The target is the phage gp6-like head-tail connector protein.

Target sequence: MIDLSTVKQHCNIEIDFTDDDNLLNIYMKMAAQYVSNVTRRNLYYSTEDEDYKNDPQSLLVDELIIGAMLQLIGHWYENREAINIGNAASEIPITTNMLLQPYIIYGV

Starting nanobody, numbered sequentially along the chain: QVQLVESGGGLVQAGGSLRLSCAASGRTFSSGVMAWFRQAPGKEREFVAAVSYDGSTKYADSVKGRFTISRDNAKNTVFLQMNSLKPEDTAVYYCAADRLPLDWSSEIGYDYWGQGTQVTVSS

The predicted pose of the binder on its target:
């Protein structure tokens, strides 16, 4: 599971600095939605989830998916002034797309 | 559709106890976080407690040692046992849930909310 301390460490934010916590929560939700949209899969965080077991289009959030999500969050956080005015999504890091490519469901 | 329904609120004297329940319909929270928030009249909604699927918990400082959050994964239900209640605990208590809130204490991290249940603690 990805947590706030890991996201802050990735973004070079002190753990006790909380002013951007709400923004980071928004970015986490955005990252999850982006990964789900690009891969055409539904994200799950545990193999114990009954919905996971029954979903043929499931994607377990493993270390590679976490890495992709952290890249997105870090990118958006570094460019947060641009995101506030609606420009940031056009410059997604190429590394993020490379991490996600093996998980994409094509044609079905 | 996901629905959260709170119950167990009421009037209690200071020092007393109440147990709140929140039943989630649907299965979206079996791997996520369920939480309680509260809002007193004229104040902003504030975090009370949260519990994740794996049993990890977080509490607001103002309720630590007095409140206990727990969940029944089989029934997709979260509970809040409130002991040693004080008049300042008077509020509408809201159940919240999400599959992955980054900050369990931030209301922005939760997409699903119940309608609330009133808790009133008389002095």
């Amino acid at each position: 599971m990805i947590d706030l301390s890991t996201v802050k460490q990735h973004c070079n934010i002190e753990i006790d600095f909380t002013d951007d916590d709400n923004l980071l929560n928004i970015y986490m939700k955005m990252a999850a939605q982006y990964v789900s949209n690009v891969t055409r899969r539904n994200l799950y965080y545990s193999t114990e989830d009954e919905d996971y077991k029954n979903d043929p289009q499931s994607l377990l959030v493993d270390e590679l998916i976490i890495g992709a999500m952290l890249q997105l969050i870090g990118h958006w956080y570094e460019n947060r002034e641009a995101i506030n005015i609606g420009n940031a999504a056009s410059e997604i890091p190429i590394t993020t797309n490379m991490l996600l490519q093996p998980y994409i469901i094509y044609g079905v | 559709q996901v629905q959260l329904v709170e119950s167990g609120g009421g009037l209690v004297q200071a020092g007393g106890s109440l147990r709140l329940s929140c039943a989630a319909s649907g299965r979206t929270f079996s791997s996520g976080v369920m939480a309680w928030f509260r809002q007193a009249p004229g104040k902003e909604r504030e975090f009370v407690a949260a519990v994740s699927y794996d049993g990890s918990t977080k509490y607001a400082d103002s309720v630590k040692g007095r409140f206990t959050i727990s969940r029944d994964n089989a029934k997709n239900t979260v509970f809040l046992q409130m002991n040693s209640l004080k008049p300042e605990d008077t509020a509408v208590y809201y159940c919240a849930a999400d599959r992955l809130p980054l900050d369990w204490s931030s209301e922005i991290g939760y997409d699903y909310w119940g309608q609330g249940t009133q808790v009133t603690v008389s002095s």

Every structure and binding outcome here comes from computation, and none was measured.

## Step 1: Leu102Val, Ile108Val, Tyr110Asp

Here's the takeaway for Leu102Val, Ile108Val and Tyr110Asp, all in the nanobody's CDR3: predicted binding deteriorated. Two aliphatic side chains got shorter and an aromatic ring became an acid. Neither this variant nor the starting design had a reliable pose, so contacts could not explain the drop. The starting design remained the current lead.

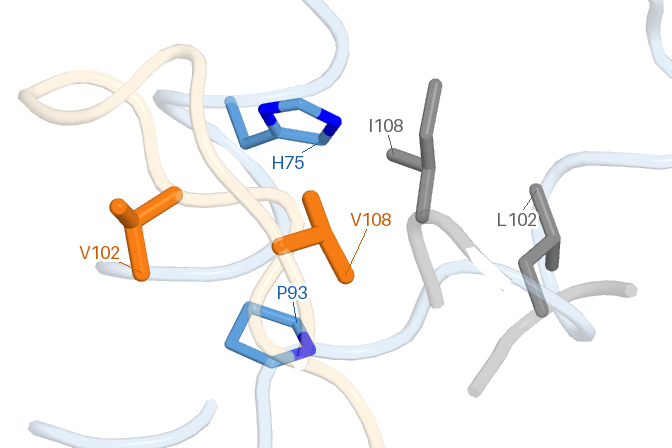
Leu102Val and Ile108Val with target His75 and Pro93, the old binder laid onto the new pose (old side chains gray, new ones orange, target residues blue). Throughout, dashed lines are the polar contacts of just the one model drawn; some don't hold up in repeat predictions, and the text doesn't count them.

## Step 2: Leu102Arg

For Leu102Arg, predicted binding to the target was lower. This put a long, charged side chain in place of a hydrophobic one in CDR3. The position might have preferred something nonpolar, but the pose was too uncertain to say, and the change was dropped.

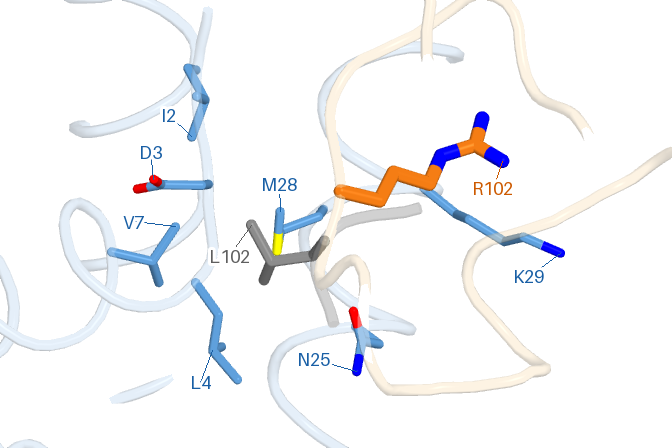
Leu102Arg with target residues including Ile2, Leu4, Asn25 and Met28.

## Step 3: Arg99Leu, Leu102Val

It would seem that Arg99Leu with Leu102Val left predicted affinity lower. The pair removed a positive charge from CDR3 and trimmed a nearby side chain. No trustworthy placement emerged to show which mattered, and neither was kept.

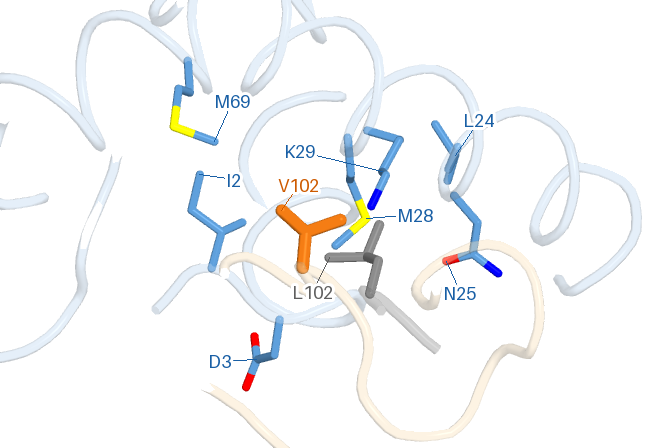
Leu102Val with target residues including Ile2, Leu24, Asn25 and Met28.

## Step 4: Arg99Leu, Leu102Val, Ser106Asp

The modelled interaction of the Arg99Leu, Leu102Val and Ser106Asp variant lost strength against the current lead. Adding an acid to the previous pair pushed CDR3 further toward negative charge without rescuing it. The docking stayed unresolved, and the variant was set aside.

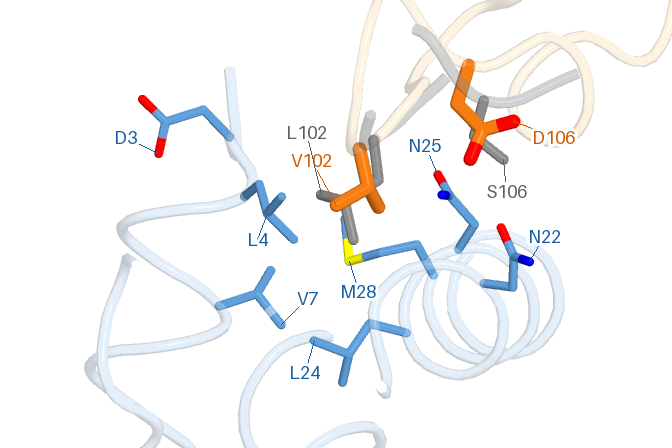
Leu102Val and Ser106Asp with target residues including Leu4, Asn22, Asn25 and Met28.

## Step 5: Ser31Thr

Ser31Thr was roughly neutral for predicted binding. Threonine kept the hydroxyl at this CDR1 position and added a methyl group. With no dependable pose on either side, the tie said little about how much room there was. Serine stayed.

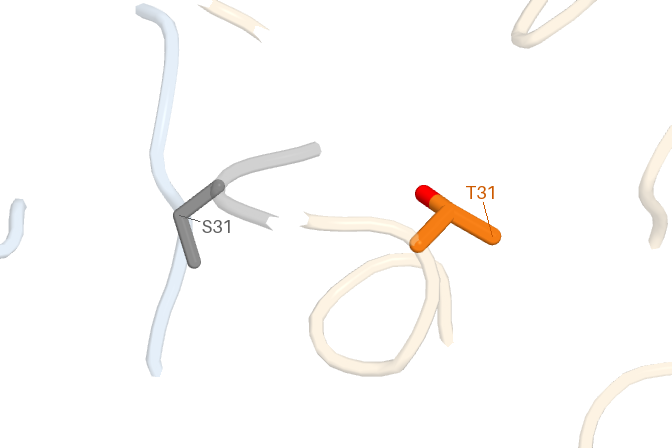
Ser31Thr, with the old binder laid onto the new pose and no target residue close enough to draw.

## Step 6: Asp98His, Ser106Phe

Here's the takeaway for Asp98His with Ser106Phe: computed binding weakened. CDR3 lost an acid and a small hydroxyl side chain, gaining a ring in each place. There were no reliable contacts to interpret, and both changes were discarded.

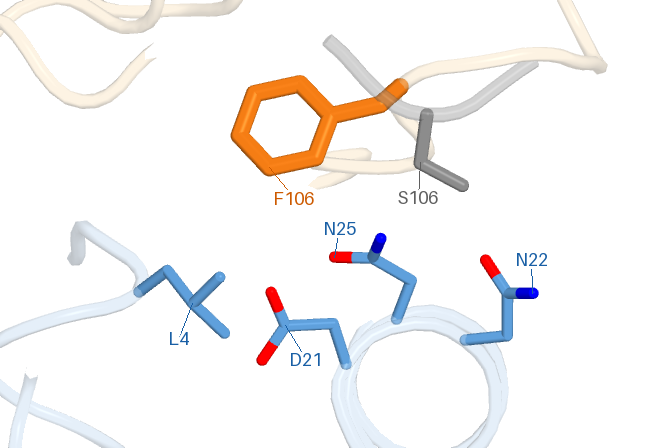
Ser106Phe with target Leu4, Asp21, Asn22 and Asn25.

## Step 7: Ser31Thr, Leu102Val, Gly109Phe

For Ser31Thr, Leu102Val and Gly109Phe together, expected binding was lower. Replacing a flexible glycine with a bulky aromatic could have restricted CDR3, but the uncertain pose and accompanying changes left that a guess. The starting design was still the current lead.

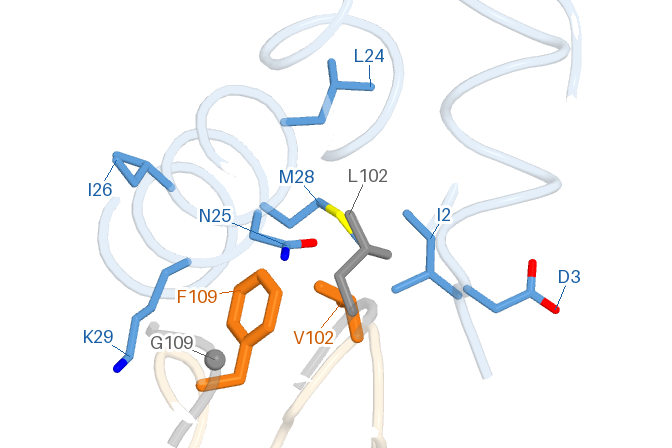
Leu102Val and Gly109Phe with target residues including Leu24, Asn25, Ile26, Met28 and Lys29.

## Step 8: Leu100Phe

It would seem that Leu100Phe left predicted affinity far higher. The leucine version had no well-defined position on the target, whereas this one did, with CDR3's Phe100 nestled against target Met28, Ala32, Leu43, Tyr45 and Val61.

Those residues brought a helix, a strand and loops together into a largely hydrophobic patch. A broad, rigid ring plausibly filled it better than leucine could, anchoring the nanobody. Since this was the only change, it earned the credit, and the variant became the current lead.

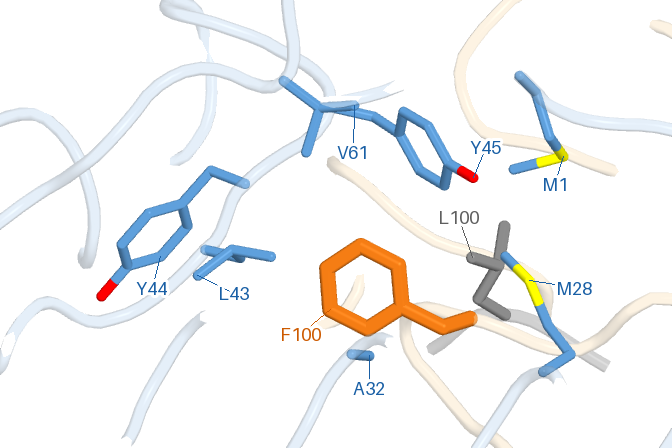
Leu100Phe with target residues including Met28, Ala32, Leu43, Tyr45 and Val61.

## Step 9: Ser52Arg, Tyr53Phe

The predicted interaction of the Ser52Arg and Tyr53Phe variant gained strength over the current lead. In CDR2, Ser52 had made no consistent contact, while Arg52 lay against target Met1 and formed a salt bridge with target Asp3. Phe53 kept the tyrosine's packing against target Met1, Tyr45 and Ser46, so the hydroxyl looked dispensable.

Elsewhere, binder Thr28 gained a hydrogen bond to the backbone of target Asp51, binder Phe100 reached target Tyr44, and the backbone of binder Leu102 bonded to target Asn25. Binder Val33 lost touch with target Met1. Arginine's reach and charge offered the likeliest explanation, though the changes were never separated. Both were carried forward.

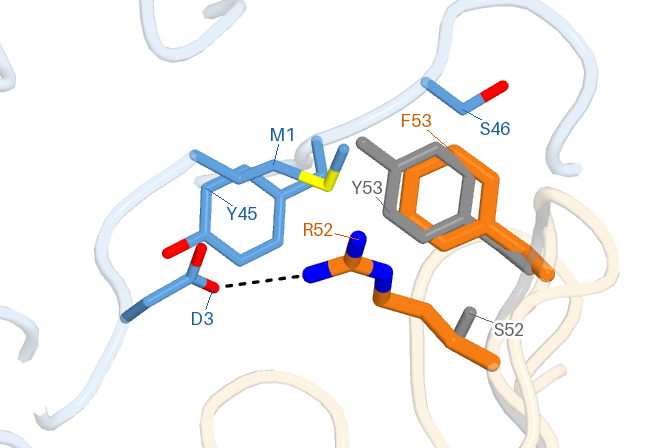
Ser52Arg and Tyr53Phe with target Met1, Asp3, Tyr45 and Ser46.

## Step 10: Leu102Val, Asp103Ser, Ile108Thr

The combination of Leu102Val, Asp103Ser and Ile108Thr was strongly unfavorable for predicted binding. Binder Leu102 had packed against target Ile2, Asp3, Leu4, Val7, Leu24, Asn25 and Met28, and valine no longer reached Ile2 or Val7. Binder Ser103 removed a like-charge approach to target Asp21 but gave up packing on target Leu4. Binder Thr108 kept isoleucine's contact with target Asn22, adding a hydrogen bond to target Asn25 and a backbone bond to target Lys29.

Binder Ser30 and Gly109 also gained hydrogen bonds, but binder Thr28 lost its bond to the target Asp51 backbone, and binder Ser31 came away from target Tyr45 and Ser46. The losses perhaps outweighed the new polar contacts. The variant was not adopted.

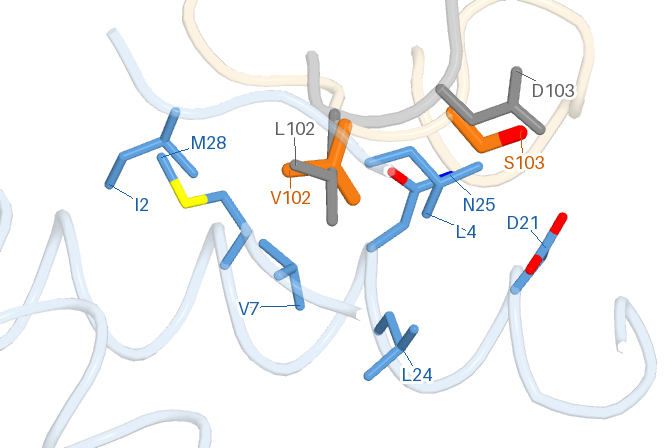
Leu102Val and Asp103Ser with target residues including Ile2, Leu4, Val7, Asp21 and Asn25.

## Step 11: Ser31Thr

Here's the takeaway for Ser31Thr on the current lead: predicted binding deteriorated sharply. Binder Ser31 had sat against target Tyr45, Ser46 and Asp49, hydrogen bonding to Asp49 through both side chain and backbone. With threonine, the complex no longer had a credible pose.

The extra methyl probably crowded a snug site. The same change could have been neutral in step 5 because there was no settled interface to disturb. Serine was retained.

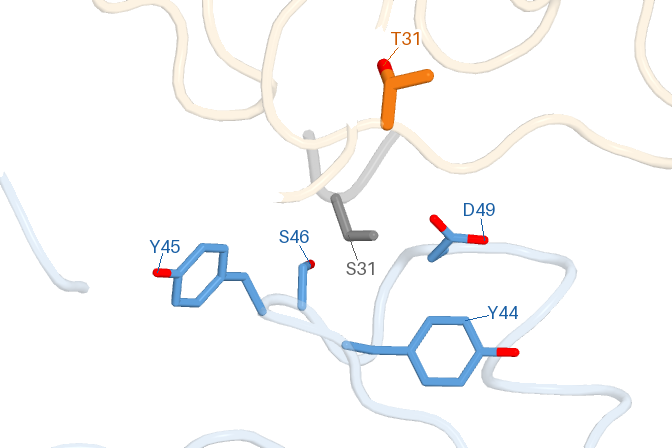
Ser31Thr, with the variant laid onto the earlier design's pose, beside target Tyr44, Tyr45, Ser46 and Asp49.

## Step 12: Ser30Tyr, Gly109Ala

For Ser30Tyr with Gly109Ala, modelled binding was much lower. Binder Ser30 had only grazed target Ser46, Glu48, Asp49 and Glu50, and the tyrosine packed against Asp49. Binder Ala109 made a backbone hydrogen bond to target Lys29, which glycine had merely brushed, and binder Ile108 picked up target Ile26.

However, binder Thr28 lost its bond to the target Asp51 backbone, and the Phe100 anchor lost target Met28. Extra bulk at the margins may have shifted the nanobody off better contacts. Neither change was kept.

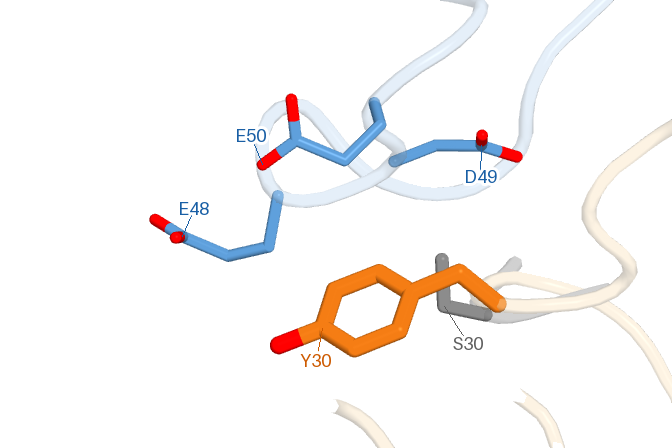
Ser30Tyr with target Glu48, Asp49 and Glu50.

## Step 13: Arg27Lys, Arg99His

It would seem that Arg27Lys with Arg99His left expected affinity far lower. CDR1's Arg27 had scarcely touched target Asp51, whereas CDR3's Arg99 had formed a salt bridge with it and packed against target Tyr44. The variant had no dependable pose.

Histidine is shorter than arginine and mostly uncharged at neutral pH, so it was the likelier culprit, although it was not tried alone. The current lead stood.

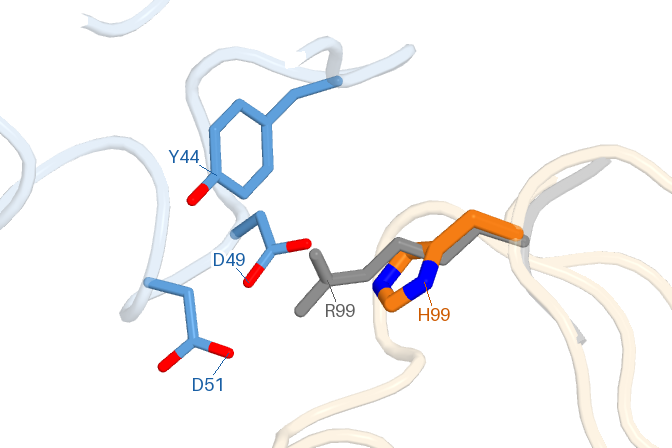
Arg99His with target Tyr44, Asp49 and Asp51.

## Step 14: Asp103Ser

The computed interaction of the Asp103Ser variant lost a great deal of strength against the current lead. Serine kept the backbone hydrogen bond to target Asn25 and removed the acid near target Asp21, but again lost the packing on target Leu4.

Although binder Ile108 gained target Ile26, CDR1 loosened. Its Thr28 lost the bond to the target Asp51 backbone, and its Ser31 lost both the packing on target Tyr45 and the backbone bond to target Asp49. Relieving the repulsion apparently did not make up for this, and the change could have accounted for much of step 10's drop. Asp103 stayed.

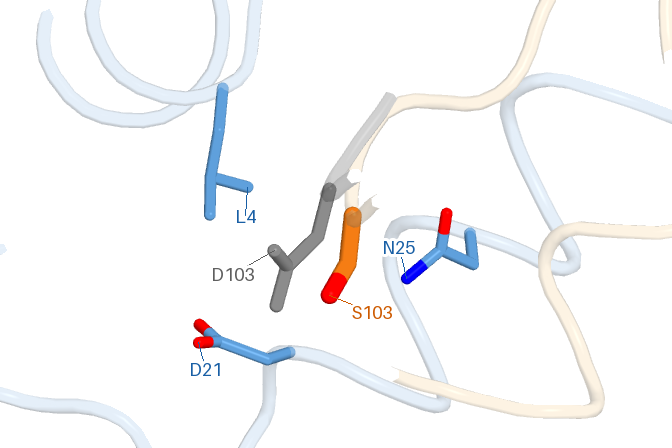
Asp103Ser with target Leu4, Asp21 and Asn25.

## Step 15: Arg27Lys, Leu102Val, Ile108Thr

Arg27Lys, Leu102Val and Ile108Thr were together favorable for predicted binding. Binder Lys27 was as peripheral to target Asp51 as arginine had been. Binder Val102 let go of target Asp3 and Val7 but held target Ile2, Leu4, Leu24, Asn25 and Met28, along with its backbone bond to Asn25.

Binder Thr108 again stayed against target Asn22 while bonding to target Asn25 and, through its backbone, target Lys29. A hydroxyl plausibly suited this polar helix face better than isoleucine did. Binder Asp103 gained packing on target Asp21, while binder Asp98 lost its salt bridge to target Lys29.

No change was isolated, but the result strengthened the suspicion against Asp103Ser in step 10 and Arg99His in step 13. This variant became the current lead.

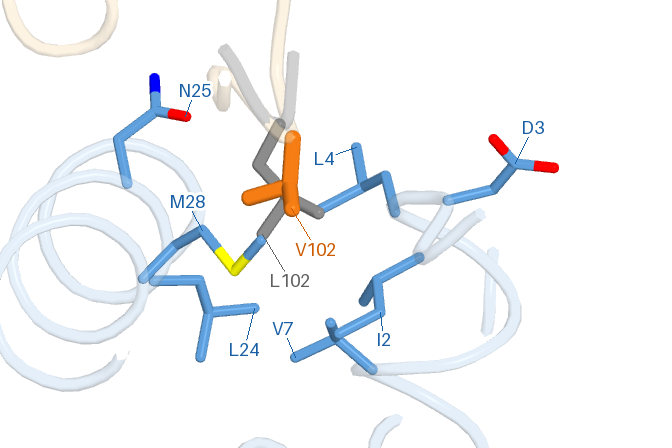
Leu102Val with target residues including Ile2, Leu4, Val7, Leu24, Asn25 and Met28.

## Step 16: Lys58Glu, Pro101Val, Asp103Ser

Here's the takeaway for Lys58Glu, Pro101Val and Asp103Ser: predicted binding improved. CDR2's position 58 had no steady target contact with either charge, and CDR3's Val101 only skimmed target Asn25, as proline had.

This time binder Ser103 kept the packing on target Leu4 and Asp21 and the backbone bond to target Asn25, while shedding the charge repulsion. The altered neighbors at positions 101 and 102 may have let serine sit where it could not in steps 10 and 14. The contacts did not establish that, or which change deserved credit. All three were kept.

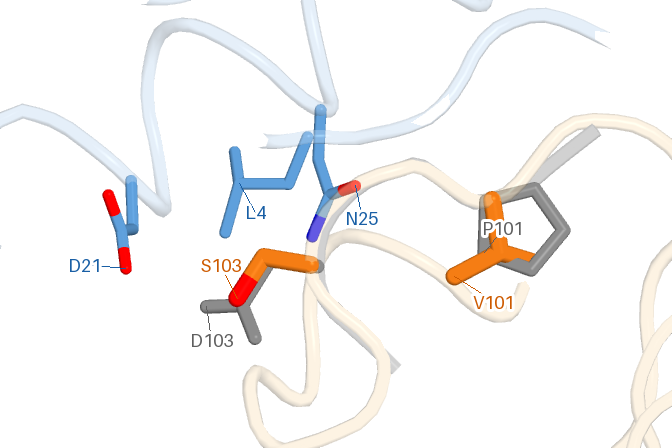
Asp103Ser and Pro101Val with target Leu4, Asp21 and Asn25.

## What the predictions favor

The best design came from step 16, with a confidently modelled interface and far better predicted binding than the start. It carried Arg27Lys, Ser52Arg, Tyr53Phe, Lys58Glu, Leu100Phe, Pro101Val, Leu102Val, Asp103Ser and Ile108Thr.

Final sequence: QVQLVESGGGLVQAGGSLRLSCAASGKTFSSGVMAWFRQAPGKEREFVAAVRFDGSTEYADSVKGRFTISRDNAKNTVFLQMNSLKPEDTAVYYCAADRFVVSWSSETGYDYWGQGTQVTVSS

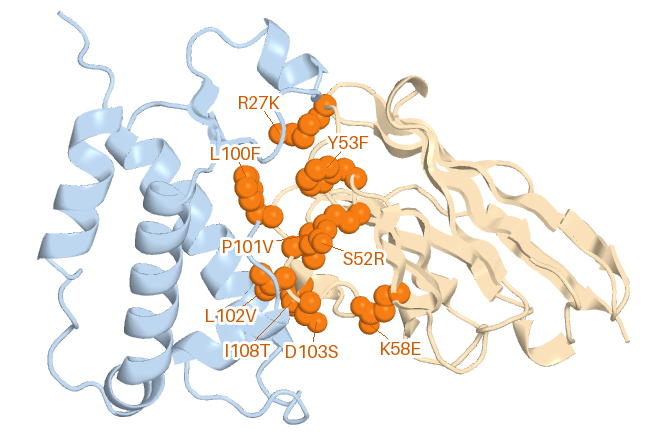
The whole final complex, with the target pale blue, the binder pale orange and side chains that differ from the start as orange spheres.

Above all, the predictions favored an aromatic anchor at binder position 100, against target Met28, Ala32, Leu43, Tyr45 and Val61. Alongside it they favored an aliphatic residue at binder 102, against target Ile2, Leu4, Leu24 and Met28, and a ring at binder 53, against target Met1 and Tyr45.

Around that core, they favored complementary charges. In the final model, binder Arg52 paired with target Asp3 and binder Arg99 with target Asp51, while binder Asp111 and Asp98, its bridge restored, met target Lys29. Small hydroxyl side chains suited the polar edges, with binder Thr28 and Ser31 bonding to target Asp49, binder Ser106 to target Asn22, and binder Thr108 to target Asn25.

The predictions argued against enlarging binder Ser31 and, less certainly because other changes came along, against replacing Arg99 or adding bulk at positions 30 and 109. Removing the acid at binder 103 was favored only in a design that preserved that position's packing on target Leu4.